Tuning a minibinder against a Bacillota isochorismatase

Target isochorismatase, possibly a single domain of the protein: MLKSLEKTAVLFVDIINDFHFDGGKALASNTKEILPHLMSLRKFAKTNKLPIIYVNDHYGLWQADFRKIIDHCYNDASKDIIEALKPDDQDYFLIKPQHSAFFQTPLQSLLSELDKDSLILAGIAGDICILFTAKDAYMYGYKMHIPENCMASEGKDNNAYALYLLHAVMKADTTAI

Starting minibinder, 78 residues: SFNYGAVKWTLRFMRRYKGEFMAAEFRELFRFLPRETRKDKGLTEAQRRELLREIAETRAELQPLIEELDRREARRRQ

Folding the sequences together gives this model.
Amino acid sequence: MLKSLEKTAVLFVDIINDFHFDGGKALASNTKEILPHLMSLRKFAKTNKLPIIYVNDHYGLWQADFRKIIDHCYNDASKDIIEALKPDDQDYFLIKPQHSAFFQTPLQSLLSELDKDSLILAGIAGDICILFTAKDAYMYGYKMHIPENCMASEGKDNNAYALYLLHAVMKADTTAI
Amino acid sequence: SFNYGAVKWTLRFMRRYKGEFMAAEFRELFRFLPRETRKDKGLTEAQRRELLREIAETRAELQPLIEELDRREARRRQ
Repeated sequence: MLKSLEKTAVLFVDIINDFHFDGGKALASNTKEILPHLMSLRKFAKTNKLPIIYVNDHYGLWQADFRKIIDHCYNDASKDIIEALKPDDQDYFLIKPQHSAFFQTPLQSLLSELDKDSLILAGIAGDICILFTAKDAYMYGYKMHIPENCMASEGKDNNAYALYLLHAVMKADTTAI
Repeated sequence: SFNYGAVKWTLRFMRRYKGEFMAAEFRELFRFLPRETRKDKGLTEAQRRELLREIAETRAELQPLIEELDRREARRRQ
């Protein structure tokens, strides 16, 4: 658990996803397995008044309108995930052009404005976008909790390897919630 | 052993996404991986030798990129 909730924001990375790629069905299945934990994290954030920030691939919809991105991504694989986790009007929503939620996004400026230096990081894929986001957060000096049951990858082994690096190299707390 | 797979996965990851790393991150990993490989008692000696060789080969392969990244980062600080 992070030391101080008053300095903590919750990040959801790429949870609005169409799963239209090789391995997409496996990622969707693994995400659905952890969906109750992602929902608990979202509820925890709301109860404790932590800012919730979504950082998501744009899918070519550069207006950064999460409703348009939801409409684009909505399908049989994604619908249960989207319905459970979609942003509300009080949440922050950012688009990202690459894997990391920090790279060429206003995330760092937003966190500074909100006076947050600690992150609970959740989302998909654990071994790609979560890993690259954590890499940047570590370099920028953020303290991180990345619950092992709040990230999913196309494969369970890849997810476990990513968790190893997140804990051992990037010094994240990876304990489950 | 888990660490055998983890080291091999990490080396593949570094090669696949080499354009997304900073020089300091490569250096941290190339310090971390051999240290963890040497101290892991769950590895056979054959596995340990294999991993240390592959780490050294990967470091040699990526060294020109690391040096280029150092130059780019130094120029940006000026």

The site is mostly helical. Binder helix 1 runs from a hydrophobic patch around target Tyr161, Tyr164 and Leu165 toward target Phe132 and His99. A loop leads into helix 2, which passes target Lys135, Asp136 and Met139 and returns to the patch at Ala168 and Val169. Every structure and binding effect described here is computed, not measured.

Round 1. Binder Ala6 goes to Pro and Phe32 to Val, and predicted binding is far weaker than for the starting design, our baseline. In helix 2, Phe32 spans target Tyr164, Ala168 and Val169, whereas valine reaches only Val169. Pro6 keeps alanine's contacts, but binder Phe2 loses its hold on the target, perhaps because proline distorts the start of helix 1. Either swap could be responsible.

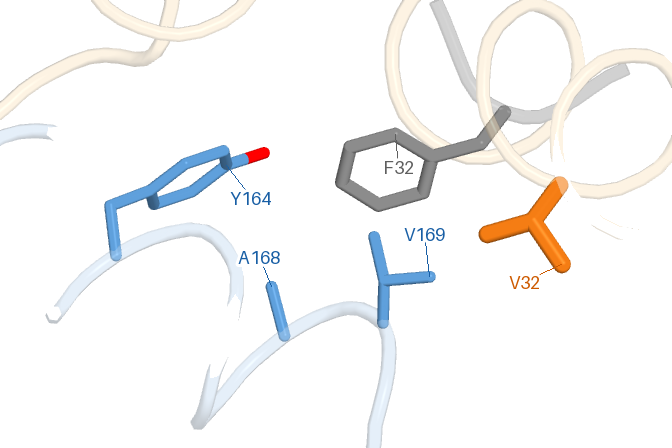
Binder Phe32 (gray, the old side chain) to Val (orange, the new), with target Tyr164, Ala168 and Val169 in blue. Each close-up shows one of several predicted models, with close polar atoms joined by dashes; some don't hold up in repeat predictions, and the text doesn't count them.

Round 2. Swapping binder Ala6 to Leu and Glu28 to Lys is expected to hurt badly. The variant cannot be placed reliably on the target, so its contacts are unknown. In the baseline, Ala6 lies against target Tyr161 and Tyr164, and Glu28 hydrogen-bonds to target Tyr138. Added bulk at one position and reversed charge at the other are both possible causes.

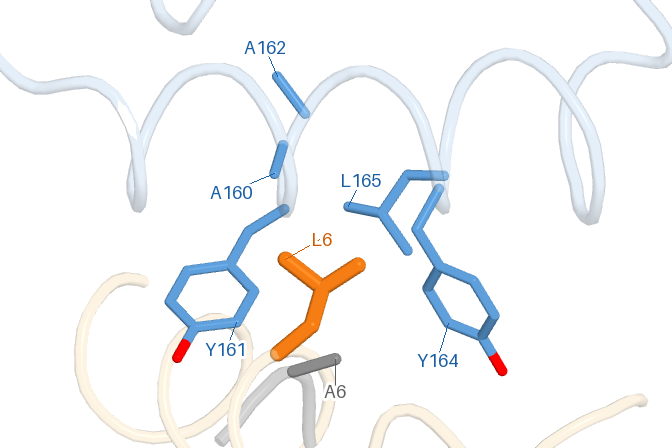
Binder Ala6 to Leu, overlaid on the earlier pose, beside target Tyr161, Tyr164 and Leu165.

Round 3. With binder Gly5 to Asn and Ala6 to Leu, predicted affinity rises. Asn5 rests against target Tyr161, which glycine only grazes, and Leu6 keeps both tyrosines while extending to target Leu165. In helix 2, Phe32 also reaches Leu165, and Glu36 gains a hydrogen bond to target Tyr164. Fuller coverage of the hydrophobic patch probably explains the gain, though the credit cannot be divided. Both swaps enter the baseline, and Lys28 becomes the likelier culprit in round 2.

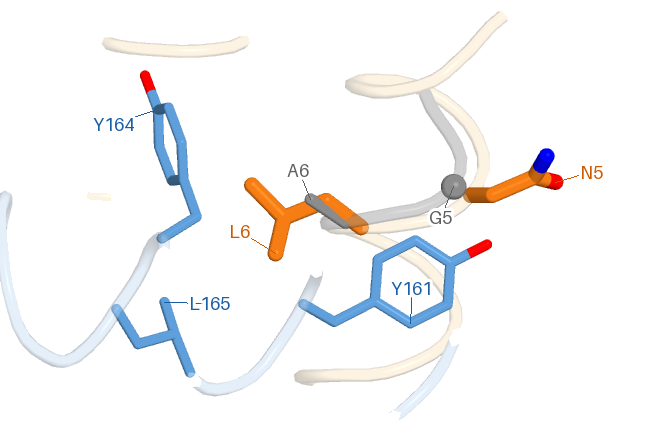
Binder Gly5 to Asn and Ala6 to Leu, with target Tyr161, Tyr164 and Leu165.

Round 4. Binder Glu25 to Arg, paired with Phe32 to Ile, is predicted to be strongly deleterious. No trustworthy complex emerges. Glu25 forms a salt bridge with target Lys135, so arginine would put like charges together, even with target Asp136 nearby. Isoleucine, shorter and branched, may also cover less of the patch than the Phe32 ring.

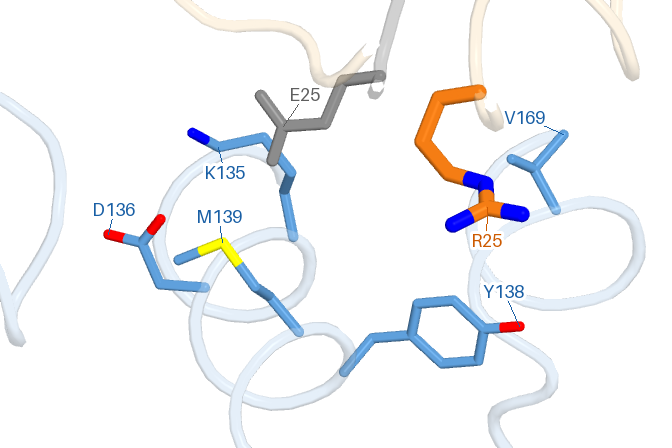
Binder Glu25 to Arg, near target Lys135, Asp136, Tyr138 and Met139.

Round 5. Changing binder Asn5 to Gly and Leu6 to Pro makes the design much less likely to bind, by the model. Position 5 again only brushes target Tyr161, and position 6 gives up target Leu165. Binder Phe2 loses target Ala160 and Tyr161, and binder Glu20 its hydrogen bond to target His99. Glycine and proline are both poor helix formers, so a loosened helix 1 may compound the lost packing.

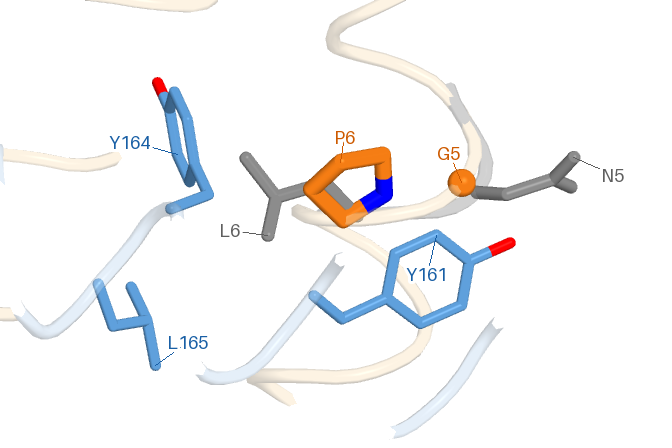
Binder Asn5 to Gly and Leu6 to Pro, with target Tyr161, Tyr164 and Leu165.

Round 6. The binder takes Tyr17 to Val and Glu25 to Gln, and predicted affinity falls steeply. With the binding mode uncertain, only the old contacts offer clues. Valine is probably too short to replace the Tyr17 ring against target His99 and Phe132, and glutamine keeps the size of Glu25 without the charge that pairs with target Lys135.

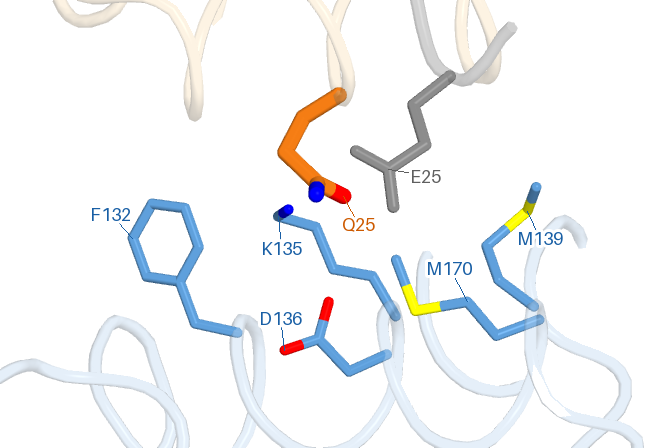
Binder Glu25 to Gln, superposed on the earlier pose, near target Lys135, Asp136 and Met139.

Round 7. Two neighbours in binder helix 2 change, Glu28 to Ser and Leu29 to Tyr, and predicted binding is much weaker. The model finds no convincing placement. Both original residues touch target Val169. Serine would probably fall short of it and of target Tyr138, while tyrosine may be too bulky for the space leucine occupies.

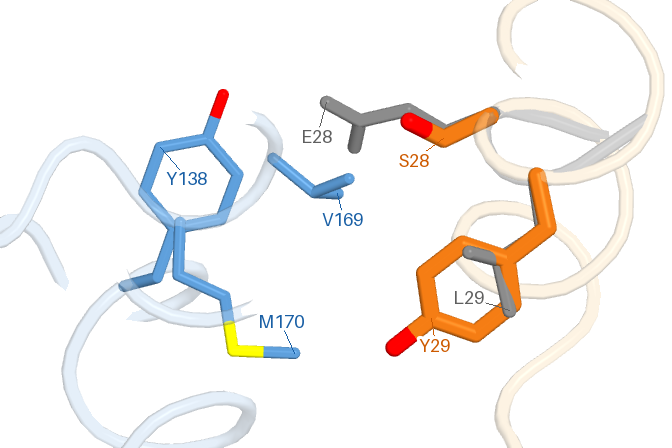
Binder Glu28 to Ser and Leu29 to Tyr, overlaid on the earlier pose, with target Tyr138, Val169 and Met170.

Round 8. Binder Tyr17 to Met with Ala24 to Tyr is expected to hurt severely. The new contacts cannot be read with confidence. Flexible methionine may be a poor substitute for a flat ring against target His99 and Phe132. Ala24 only skims target Met139, which says little about whether a tyrosine fits there.

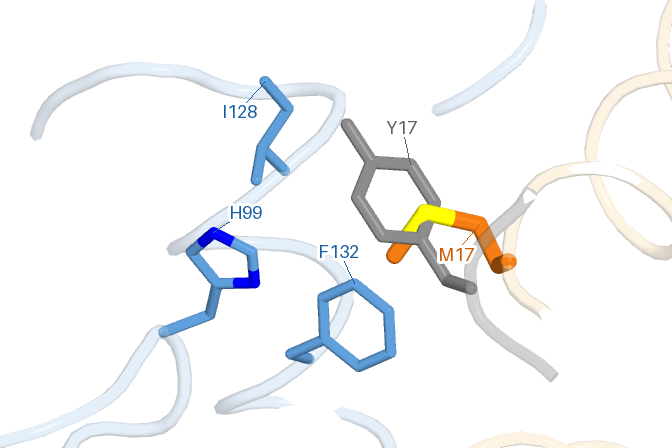
Binder Tyr17 to Met, set on the earlier pose, beside target His99, Ile128 and Phe132.

Round 9. After binder Glu20 to Lys and Leu29 to Ser, predicted affinity drops sharply, and the docking is unreliable. From the loop, Glu20 lies against target Phe132 and hydrogen-bonds to target His99, an arrangement lysine might disturb. Serine at 29 would meanwhile remove a hydrophobic partner for target Val169. The two effects cannot be separated.

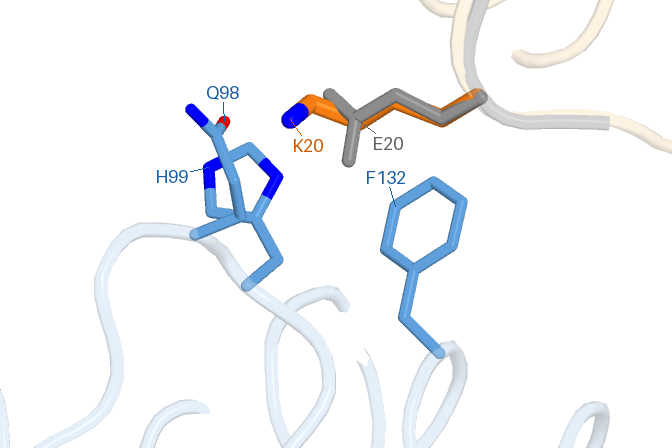
Binder Glu20 to Lys, overlaid on the earlier pose, with target Gln98, His99 and Phe132.

Round 10. Binder Leu6 to Glu and Tyr17 to Met together are predicted to be highly deleterious, leaving no well-defined complex. Glutamate would bring a charge among target Tyr161, Tyr164 and Leu165, where shedding its water is probably costly. Met17 recurs from round 8, which casts suspicion on it without isolating it.

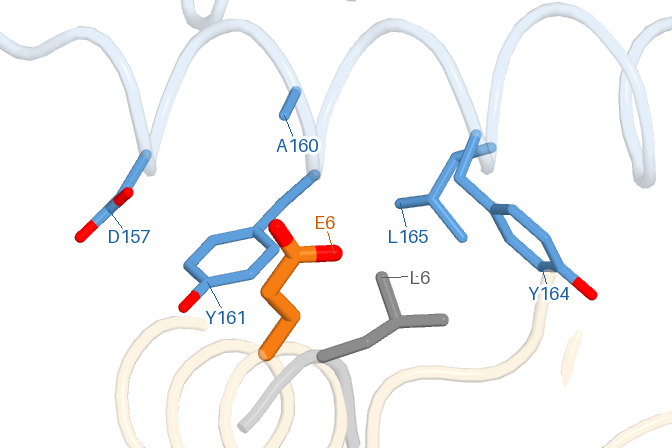
Binder Leu6 to Glu, superposed on the earlier pose, among target Tyr161, Tyr164 and Leu165.

Round 11. With Phe13 to Ile and Glu28 to Trp, the binder is far less likely to bind, by the model. Its position on the target becomes doubtful. Isoleucine changes the shape that helix 1 presents to target Leu131 and Phe132, and tryptophan replaces the carboxylate beside target Tyr138 with a large ring that may crowd the interface.

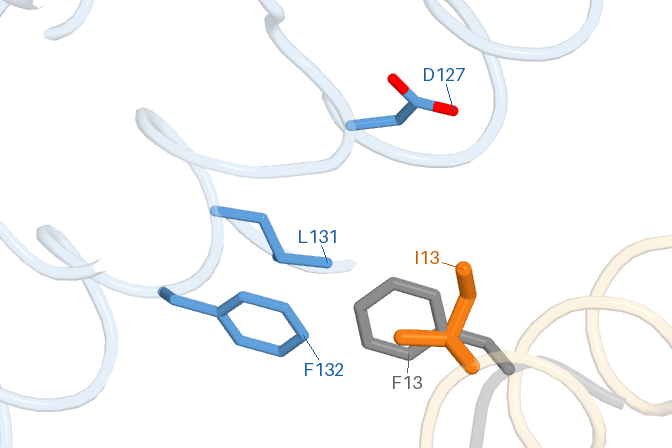
Binder Phe13 to Ile, next to target Asp127, Leu131 and Phe132.

Round 12. Swapping binder Trp9 to Val and Glu28 to Ile greatly weakens predicted binding. There is no dependable pose to inspect. In the baseline, Trp9 stretches between target Asp127 and Tyr161 and hydrogen-bonds to target Asn158, and valine has neither that reach nor a side-chain donor. Yet every variant lacking Glu28 has fared badly, so the tryptophan cannot take all the blame.

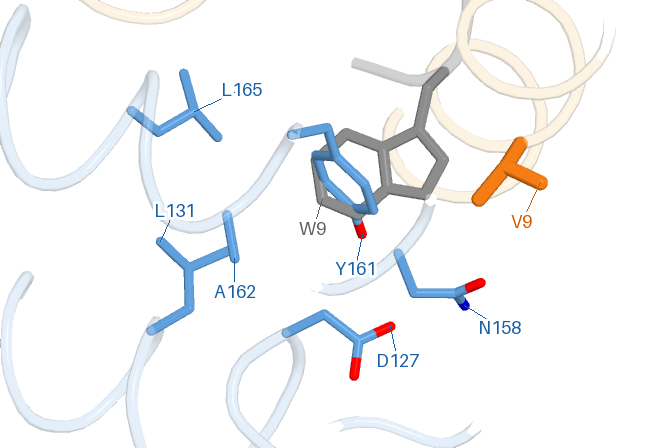
Binder Trp9 to Val, with target Asp127, Asn158, Tyr161 and Leu165.

Round 13. Binder Glu20 to Val with Glu25 to Asp is predicted to be roughly neutral, and the baseline stays. Val20 keeps target Phe132 but loses the hydrogen bonds to target His99 and Lys135. Asp25 lets go of target Met139 while preserving the Lys135 salt bridge. Binder Leu6 and Tyr17 also slip from target Leu165 and His99, respectively. The Glu20 hydrogen bonds thus look dispensable, which points to the added positive charge or the loss of Leu29 in round 9.

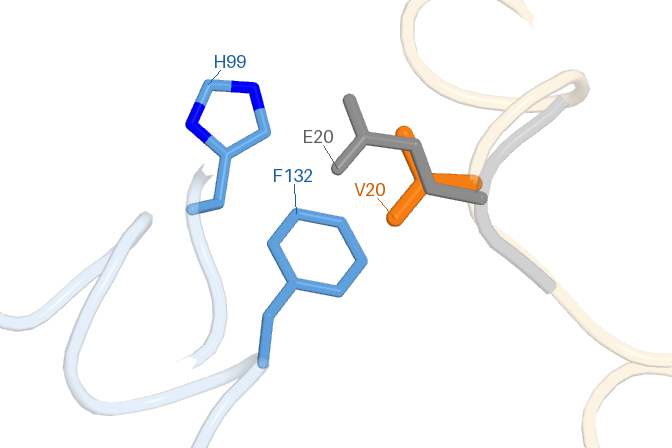
Binder Glu20 to Val, beside target His99 and Phe132.

Round 14. Binder Phe13 goes to Leu and Met22 to Lys, and predicted binding is stronger. Met22, in the loop, has no consistent target partner, whereas Lys22 forms a salt bridge with target Asp136. Leu13 keeps target Phe132 but not Leu131, and binder Glu36 loses its packing against target Tyr164. The new charge pair is the more plausible source of the gain, especially as Asp136 otherwise faces the like-charged binder Glu25, but neither swap is tested alone. Both join the baseline.

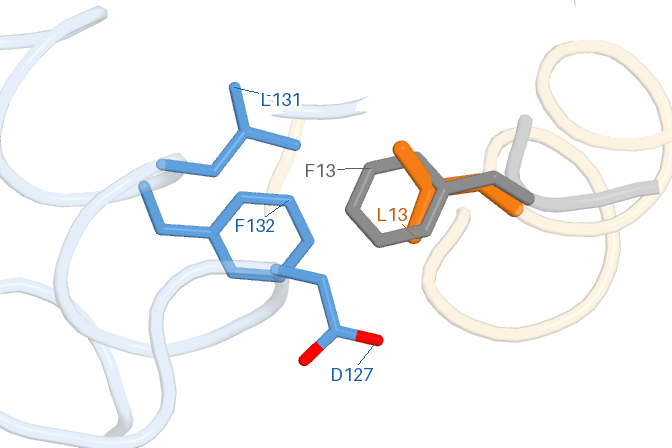
Binder Phe13 to Leu, with target Asp127, Leu131 and Phe132.

Round 15. With binder Thr10 to Asn and Glu25 to Asp, predicted affinity falls. Position 10 only grazes target Leu165 either way. Asp25 keeps its salt bridge but leaves target Met139, and binder Lys22 now sits near the like-charged target Lys135. In helix 1, Trp9 gains target Leu131, but Phe2 loses target Ala160 and Tyr161, and Leu6 loses Leu165. Asparagine may be altering how that helix sits.

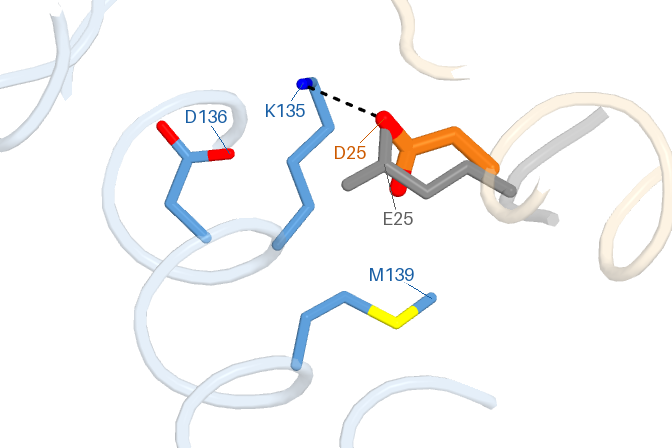
Binder Glu25 to Asp, near target Lys135, Asp136 and Met139.

Round 16. Binder Glu25 to Asp, now with Gln47 to Glu, leaves predicted affinity about the same, and neither swap is kept. Position 47, in helix 3, makes no stable target contact before or after. Asp25 again holds target Lys135 and releases Met139, which binder Ala24 picks up. Aspartate therefore seems tolerated, implicating Asn10 in round 15, although that residue's own contacts do not explain why.

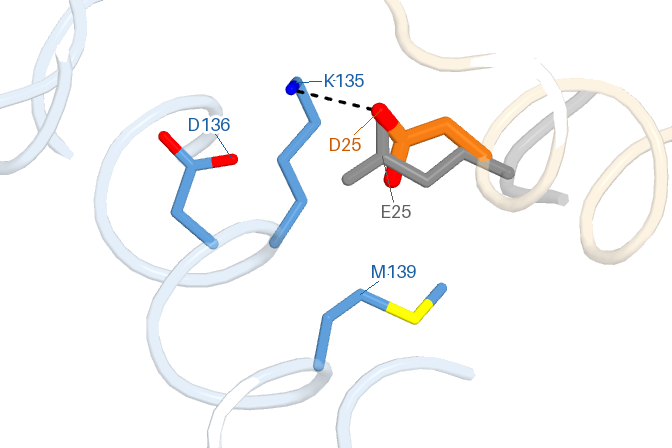
Binder Glu25 to Asp, with target Lys135, Asp136 and Met139 alongside.

Round 17. Binder Leu13 to Lys plus Phe32 to Val is expected to hurt a great deal. Lys13 leaves target Phe132 for target Asp127, forming a salt bridge and a hydrogen bond to its backbone. Val32 keeps none of the ring's contacts, and binder Glu28 comes away from target Val169. The new polar bonds apparently cannot repay the hydrophobic contact lost on both helices.

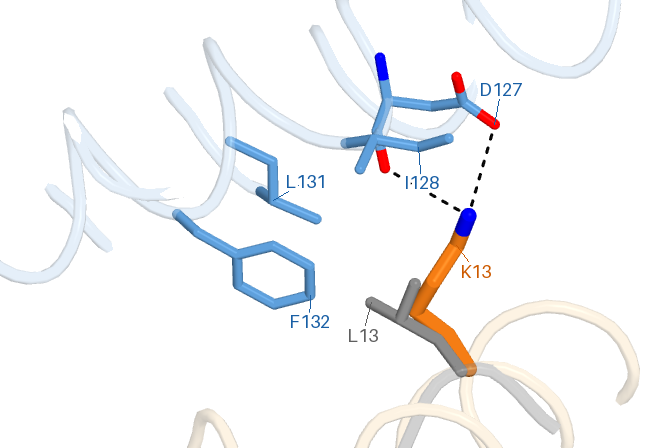
Binder Leu13 to Lys, among target Asp127, Ile128, Leu131 and Phe132.

The best design comes from round 14 and carries Gly5 to Asn, Ala6 to Leu, Phe13 to Leu and Met22 to Lys. Its predicted binding is far stronger than that of the start, and its interface is modelled with confidence.

Final minibinder: SFNYNLVKWTLRLMRRYKGEFKAAEFRELFRFLPRETRKDKGLTEAQRRELLREIAETRAELQPLIEELDRREARRRQ

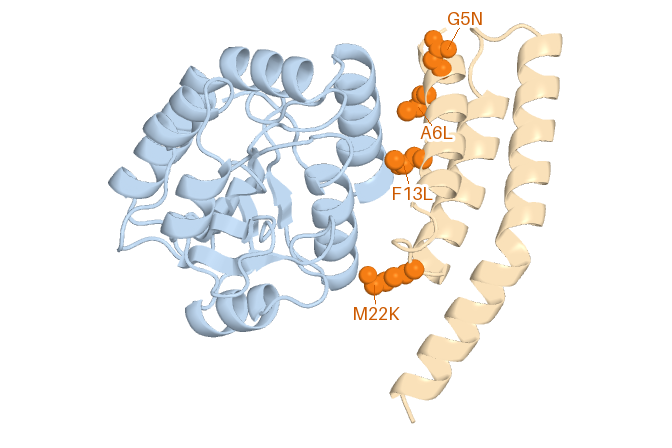
The whole final complex, with the target pale blue, the binder pale orange and side chains that differ from the start as orange spheres.

The predictions favor a binder that covers the target's Tyr161, Tyr164, Leu165 and Val169 with substantial hydrophobic side chains: Phe2, Leu6 and Trp9 from helix 1, and Leu29 and Phe32 from helix 2. Binder Asn5 adds contact with Tyr161, while Trp9 and Glu36 hydrogen-bond to target Asn158 and Tyr164, respectively. Against target Phe132, the favored designs have leucine or phenylalanine at binder position 13 and tyrosine at 17, with glutamate or valine acceptable at 20. The adjacent target charges are best met by their opposites: glutamate or aspartate at binder position 25 for Lys135, and lysine at 22 for Asp136.

The predictions disfavor binders with proline or glutamate at 6, asparagine at 10, lysine at 13, no negative charge at 25, or valine or isoleucine at 32. They also argue for keeping binder Trp9, Tyr17, Glu28 and Leu29. Because the swaps all come in pairs, each of these preferences is an inference, firmest where the same position gives the same result with different partners.